Mutants of a nanobody designed against a YjbQ family protein

The target is a YjbQ family protein from Spirochaetota, or possibly one domain of it: MTKISINTLKNENIIDITDKVNEEIAKNKMTEGEIFLYLPHTTCALVVTEKTDSAYKYDFLKASKEMVKNYAFKHVGGNGEAHFKAAVFGTSRNLIVSNGKLLLGEWQGIFLVEFDGPRNREIMIKFRA

The starting nanobody, numbered sequentially rather than by an antibody scheme, is: EVQLLESGGGLVQPGGSLRLSCAASGRTSSIEDMAWFRQAPGKERELVSEIFVAGLTRYADSVKGRFTISRDNSKNTLYLQMNSLKPEDTAVYYCNAEANIRGSDEYYWGQGTLVTVSS

Backbone model:
């Protein structure tokens, strides 16, 4: 099991980590199999989504904010919306490795979504041949 | 790689204006987002404004209506027009670029330019 560390810089951001994950696959020398990605965090998420239009990053973040704008969260820490969004989008992914890299469609990337930054975020990776 | 160099900082009276510039060089075609951050003495660095490659912008609430971010892609230069400056705007202002190099996002920083707002 290995990990990727990312220092997020903004309160909210969506960060393409596709190549970072493929680098870990190459270091592990896996050619076929699956990987499990896991965030041991409650305020960030992993998503597989469209990667070719950087304007979509703006749309994703704005839509996620609109999703919760009409609810007053009671969480004492004041970041209840971030916990909720992370739970909705999910903190883990199982992905297929084929021919030494992630099996992704032409339009897909794997992204870390920050909802309560800036923070140091760790992405745990477990390999299963 | 991407290199960023800020300019345009200085001393200005409350209510005054300044225009910051950030010249980008290197692999500028890989830049997706650019932003201004600032750090006041004893405070953490905070986002001021950002501009996406599509021209869409976001602003911190504290500067909305007073600051305008813009980008000239032909000159690879980011601007921040700061109007109606307040003492609370005193900080080192940093240029930031987010670029997708080799299929992942990476961050690049300038060295900063000091803005002081005082009478």

All structures and outcomes described here come from computational prediction, not from experiment.

Asn100Asp, in CDR3, makes predicted binding much weaker. The original amide hydrogen-bonds to the target's Asp16, whereas the mutant cannot be placed on the target with confidence. The mutation probably turns a hydrogen-bond donor into a negative charge facing another.

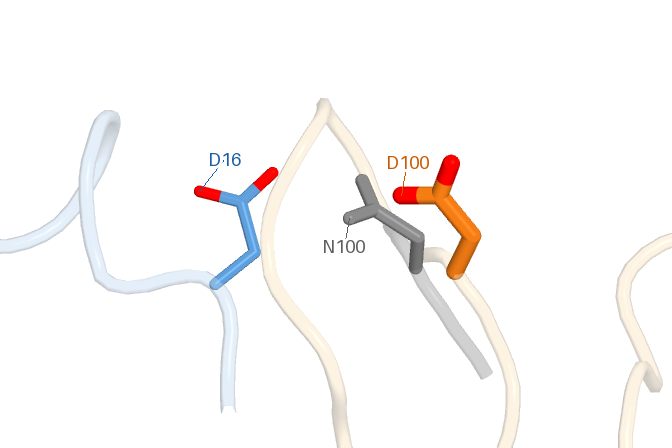
Asn100Asp beside the target's Asp16, with the old side chain in gray, the new one in orange and target residues in blue. Each close-up shows one of several predicted models, with close polar atoms joined by dashes; the discussion ignores those that don't recur across predictions.

Glu32Ala, in CDR1, comes out behind in the prediction. The glutamate rests against the target's Ser54 and forms a salt bridge with Lys57 on the same helix. Alanine lacks both the reach and the charge, which may be why no reliable complex emerges.

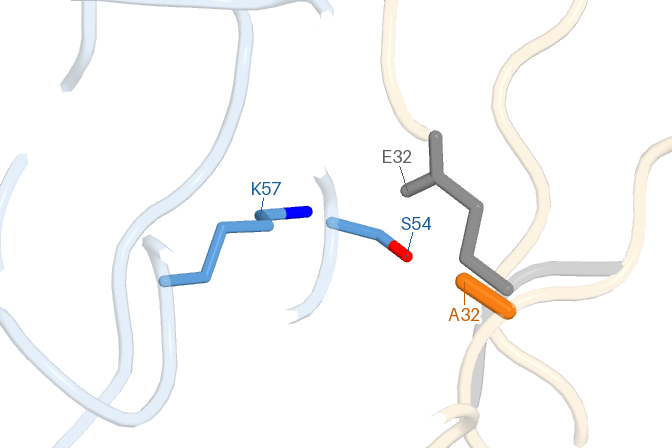
Glu32Ala with the target's Ser54 and Lys57.

The CDR3 mutant Glu106Gln is a far poorer predicted binder. Glu106 pairs with the target's Lys20, and the mutant's position on the target is uncertain. Because glutamine is nearly the same size, the missing charge is the likely cause.

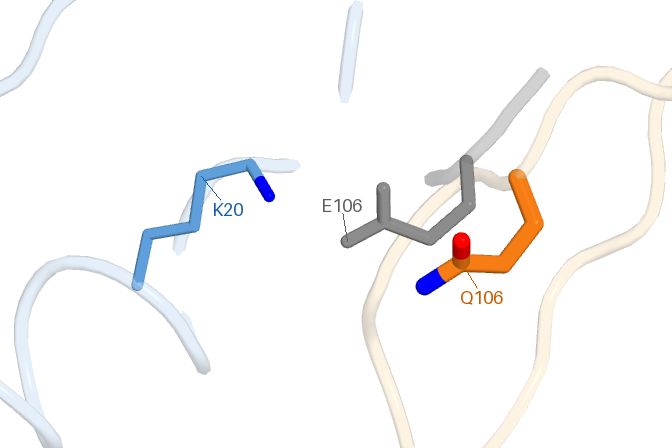
Glu106Gln with the target's Lys20.

With Ser104Ala, also in CDR3, predicted binding is sharply reduced. The serine hydrogen-bonds to the backbone of the target's Asp19 and Lys20, while the alanine mutant has no dependable pose. The hydroxyl appears to fasten the loop to this short helix.

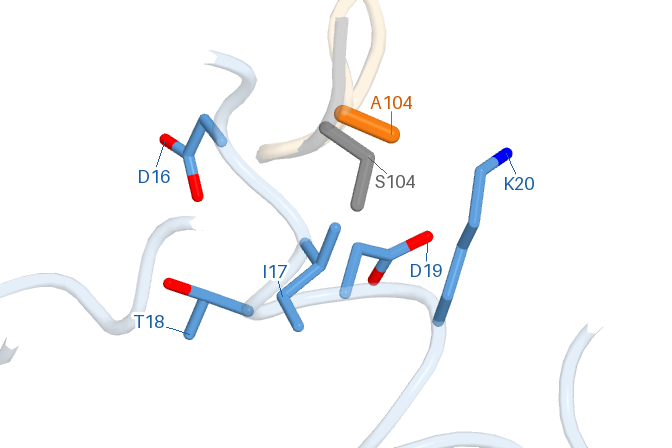
Ser104Ala with target residues Asp16 to Lys20.

Glu32Gln gives weaker predicted binding. Glutamine is long enough to reach the target's Ser54 but cannot form the salt bridge to Lys57, and the model finds no convincing arrangement. Together with the alanine mutant, this suggests that the charge helps in this parent.

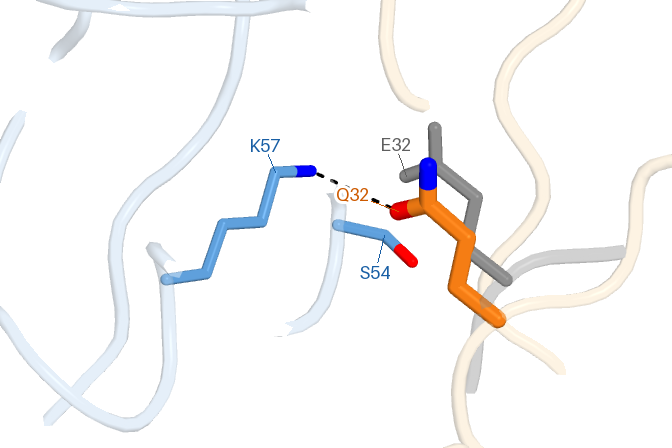
Glu32Gln with the target's Ser54 and Lys57.

Asp105Thr, in CDR3, comes out far ahead in the prediction and becomes the parent. The aspartate forms a salt bridge with the target's Lys57 but also lies against the like-charged Asp16. Threonine gives up the bridge, keeps the hydrogen bonds to the Asp16 backbone, and adds packing on the target's Ile15 and a backbone hydrogen bond to Lys20. Nearby, binder Gly103 gains a main-chain bond to the target's Thr18, and binder Ser104 trades its bonds to the target backbone for one to the Lys20 side chain. A small, neutral, branched residue plausibly suits this strand by relieving repulsion and covering a nonpolar patch.

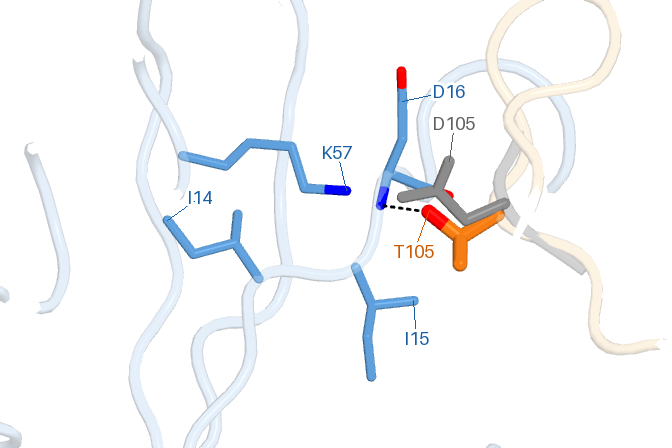
Asp105Thr with the target's Ile14, Ile15, Asp16 and Lys57.

Predicted binding is much weaker for Tyr107Asp, in CDR3. Tyrosine lies on the target's Leu9 and hydrogen-bonds to Asn13; aspartate still touches Leu9 but loses the bond. A short, charged group is probably a poor cover for leucine, and new contacts from binder Phe37, Phe52 and Arg58 do not compensate.

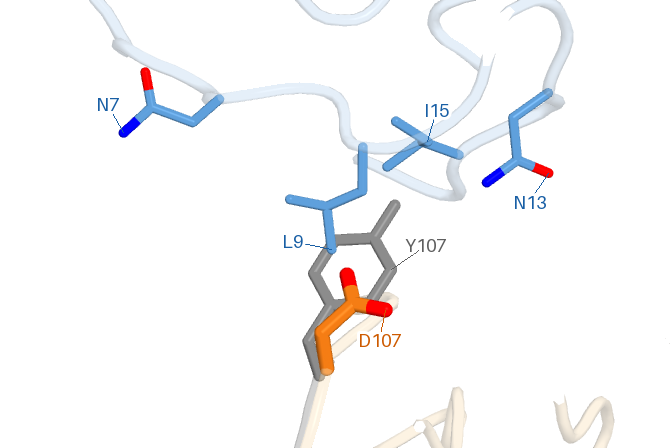
Tyr107Asp with the target's Asn7, Leu9, Asn13 and Ile15.

Asp33Leu, in CDR1, is a better predicted binder and is carried forward with Thr105. A salt bridge to the target's Lys10 gives way to packing on Lys57. Binder Phe52 also settles on Lys57 and binder Leu47 on Lys10, although binder Arg58 now lies near the like-charged Lys10. The nonpolar stems of lysines offer useful packing surface, and the bridge may be dispensable because binder Glu50 and Glu98 already pair with Lys10.

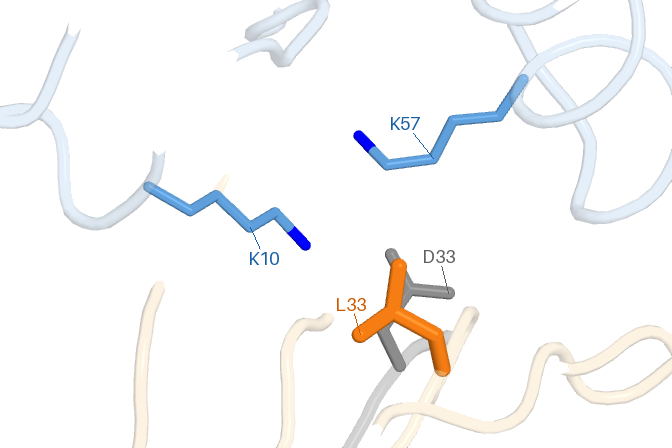
Asp33Leu with the target's Lys10 and Lys57.

Gly103Ser, in CDR3, leaves predicted binding essentially unchanged, so glycine stays. Both residues make main-chain hydrogen bonds with the target's Thr18 and Asp19, and serine adds some packing on Thr18. The position seems to work mainly through its backbone.

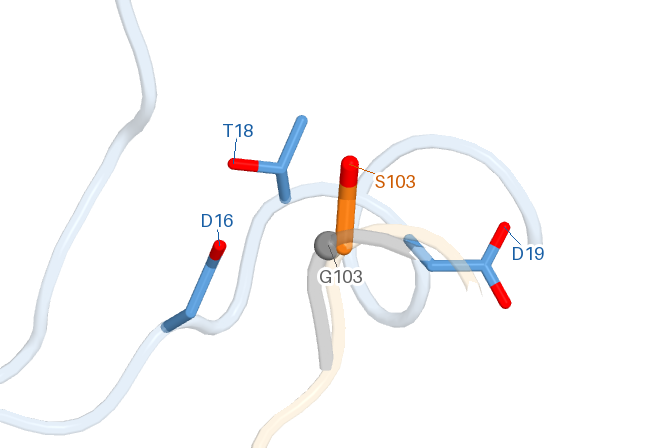
Gly103Ser with the target's Asp16, Thr18 and Asp19.

Leu33His falls behind the parent in the prediction. Histidine hydrogen-bonds to the target's Lys10 instead of packing on Lys57. Binder Phe52 also leaves Lys57, and binder Glu32 and Val53 lose backbone hydrogen bonds to the target's Ser54. As with aspartate, a polar residue directed at Lys10 appears less useful here than a nonpolar one.

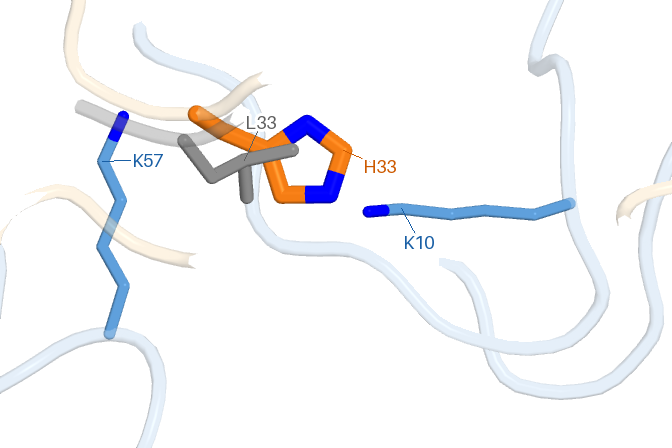
Leu33His with the target's Lys10 and Lys57.

Tyr107Ile reduces predicted binding. Isoleucine retains the packing on the target's Leu9 but cannot hydrogen-bond to Asn13. The drop is smaller than with aspartate in the earlier parent, consistent with nonpolar character supplying part of what is needed and tyrosine's ring or hydroxyl supplying the rest.

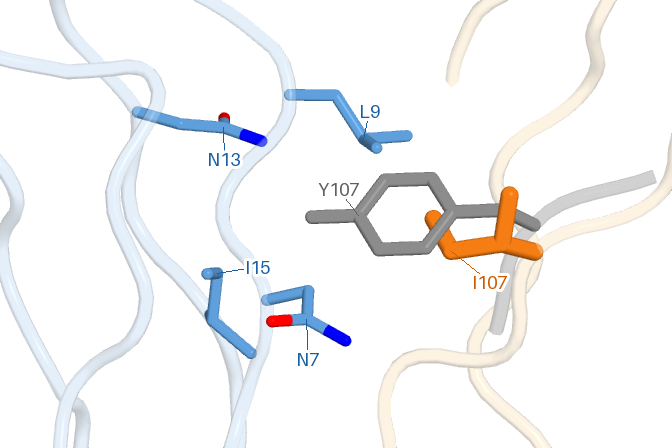
Tyr107Ile with the target's Asn7, Leu9, Asn13 and Ile15.

For Asn100Tyr, predicted binding is far weaker. Asparagine both touches and hydrogen-bonds to the target's Asp16 in this parent, and the mutant yields no trustworthy complex. The ring may simply be too large. With the aspartate result, this points to a need for a compact, neutral donor.

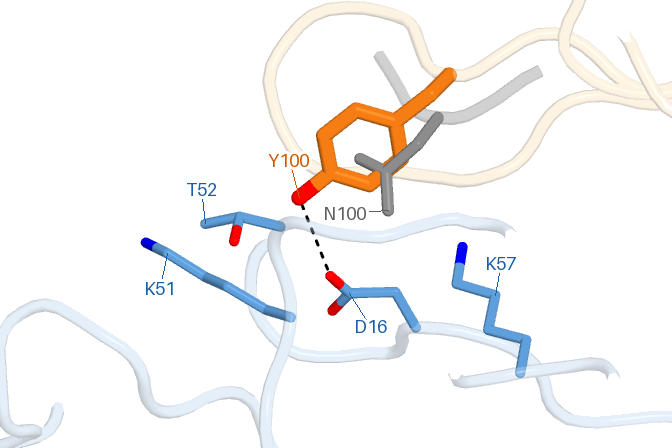
Asn100Tyr with the target's Asp16, Lys51, Thr52 and Lys57.

Glu32Gln, now made in the parent carrying Asp33Leu+Asp105Thr, comes out about level in the prediction and is not kept. The salt bridge to the target's Lys57 disappears, but the backbone hydrogen bond to Ser54 remains, and the bond to the target's Thr52 moves to that residue's main chain. The same mutation was costly in the starting design, so the improved parent may depend less on this charge.

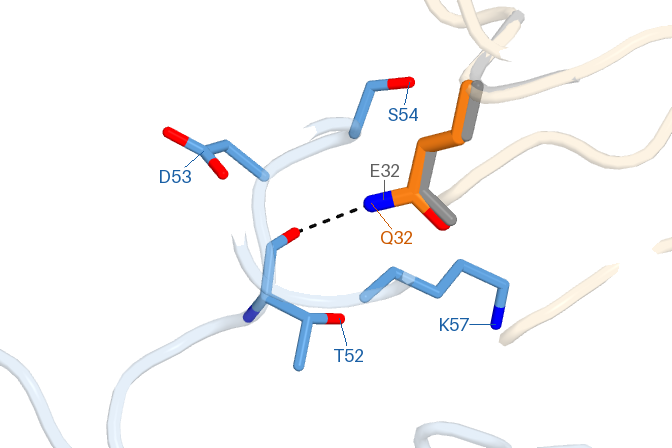
Glu32Gln with the target's Thr52, Asp53, Ser54 and Lys57.

Thr105Gly is a much poorer predicted binder. Threonine packs on the target's Ile15 and bonds to the Asp16 backbone, whereas the glycine mutant has no well-defined placement. Glycine also lacks aspartate's charge, so charge removal alone seems insufficient: the threonine side chain probably contributes both contact and stiffness.

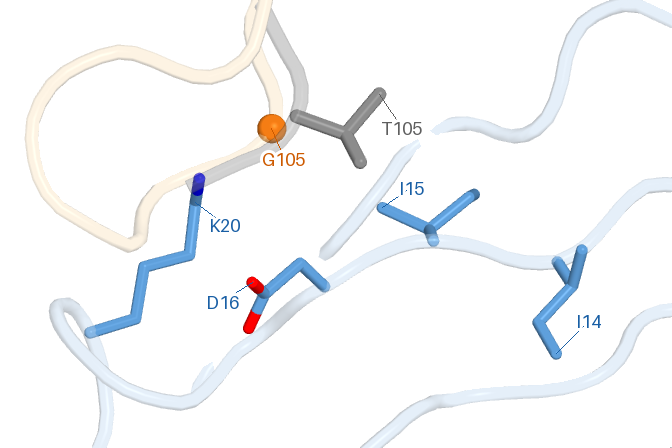
Thr105Gly with the target's Ile14, Ile15, Asp16 and Lys20.

Glu106Tyr comes out well behind in the prediction. The salt bridge to the target's Lys20 is replaced by only a glancing contact with Asp19 and Lys20, and neighboring binder Ser104 loses its hydrogen bond to Lys20. Neither an amide nor a ring substitutes for glutamate, which supports a need for negative charge.

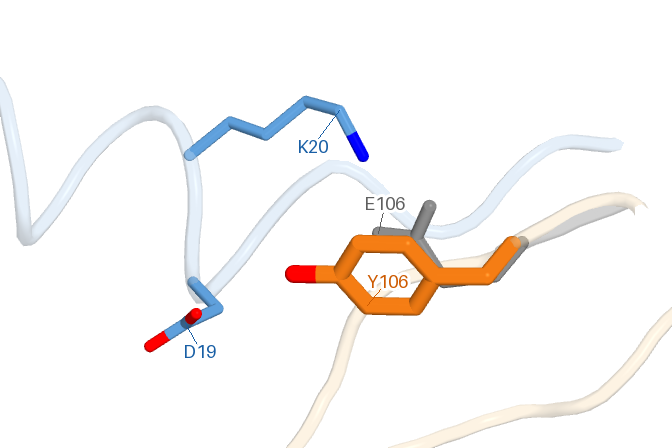
Glu106Tyr with the target's Asp19 and Lys20.

Predicted binding is improved by Glu50Asp, in CDR2, and this mutant becomes the parent. Both acids form a salt bridge with the target's Lys10. With the shorter one, binder Phe37 packs on Lys10, while binder Leu33 loses its contact with the target's Lys57. At the target's Ser54, packing by binder Glu32 replaces backbone bonds from Glu32 and Val53. Aspartate may seat Lys10 more snugly against the framework, but these mixed changes do not clearly explain the gain.

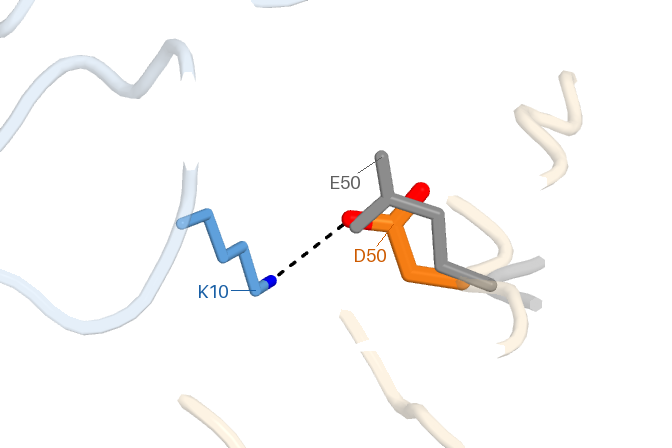
Glu50Asp with the target's Lys10.

Arg58Pro, in CDR2, greatly weakens predicted binding. Arginine hydrogen-bonds to the backbone of the target's Glu12, despite lying near the positive Lys10; proline makes no lasting contact. Binder Phe37 and Phe52 also lose their packing on the target's Lys10 and Lys57, respectively. Losing the bond, perhaps along with distortion of the binder's backbone, appears to outweigh any relief of repulsion.

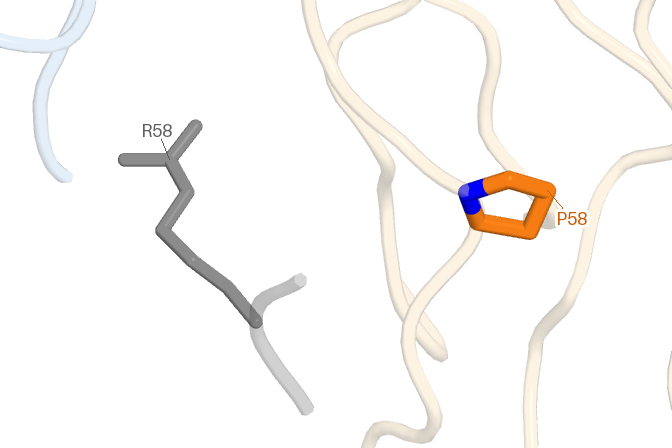
Arg58Pro, with the old binder laid onto the new pose and no target residue close enough to be drawn.

Gly103Ser, repeated in the Asp50 parent, again makes no appreciable difference to predicted binding and is not adopted. The main-chain bonds to the target's Thr18 and Asp19 persist. Serine packs on Thr18 and binder Ala54 touches the target's Ala55, showing that added contacts need not bring a predicted gain.

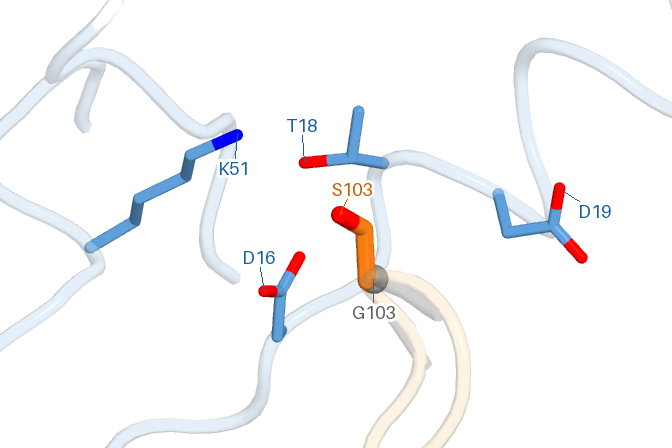
Gly103Ser with the target's Asp16, Thr18, Asp19 and Lys51.

The best design overall is Asp33Leu+Glu50Asp+Asp105Thr, a far better predicted binder than the starting nanobody, with a confidently modelled interface. Its sequence is: EVQLLESGGGLVQPGGSLRLSCAASGRTSSIELMAWFRQAPGKERELVSDIFVAGLTRYADSVKGRFTISRDNSKNTLYLQMNSLKPEDTAVYYCNAEANIRGSTEYYWGQGTLVTVSS

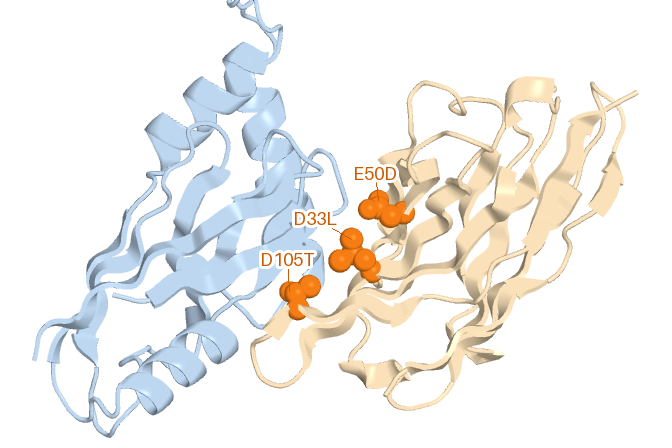
The final complex, with the target in pale blue, the binder in pale orange and the side chains that differ from the start as orange spheres.

The predictions favor a binder whose CDR3 follows the target from Ile15 to Lys20. This calls for a compact, neutral donor at binder position 100 facing Asp16, a hydroxyl at 104, threonine at 105 against Ile15 and the Asp16 backbone, and an acid at 106 opposite Lys20. Position 103 bonds through its main chain and accepts glycine or serine. Tyrosine is preferred at 107 over the target's Leu9, although its bond to Asn13 is absent from the final model.

Around the target's Lys10, the favored binder has aspartate at 50 and keeps Arg58 for the backbone of the target's Glu12. Binder Phe37, Leu47 and Glu98 also engage Lys10, and binder Phe52 and Leu56 cover the target's Tyr58, but these positions are untested. Leucine does better at binder position 33 than either polar alternative, and the charge of binder Glu32, opposite the target's Lys57, matters more in the starting design than later.

The predictions argue against acids at binder positions 100, 105 and 107, a bulky ring at 100, a neutral residue at 106, alanine at 104, glycine at 105 and proline at 58. Salt bridges are best judged individually: the one to the target's Lys20 appears important, while those from binder positions 33 and 105 can be exchanged for nonpolar packing with a predicted gain.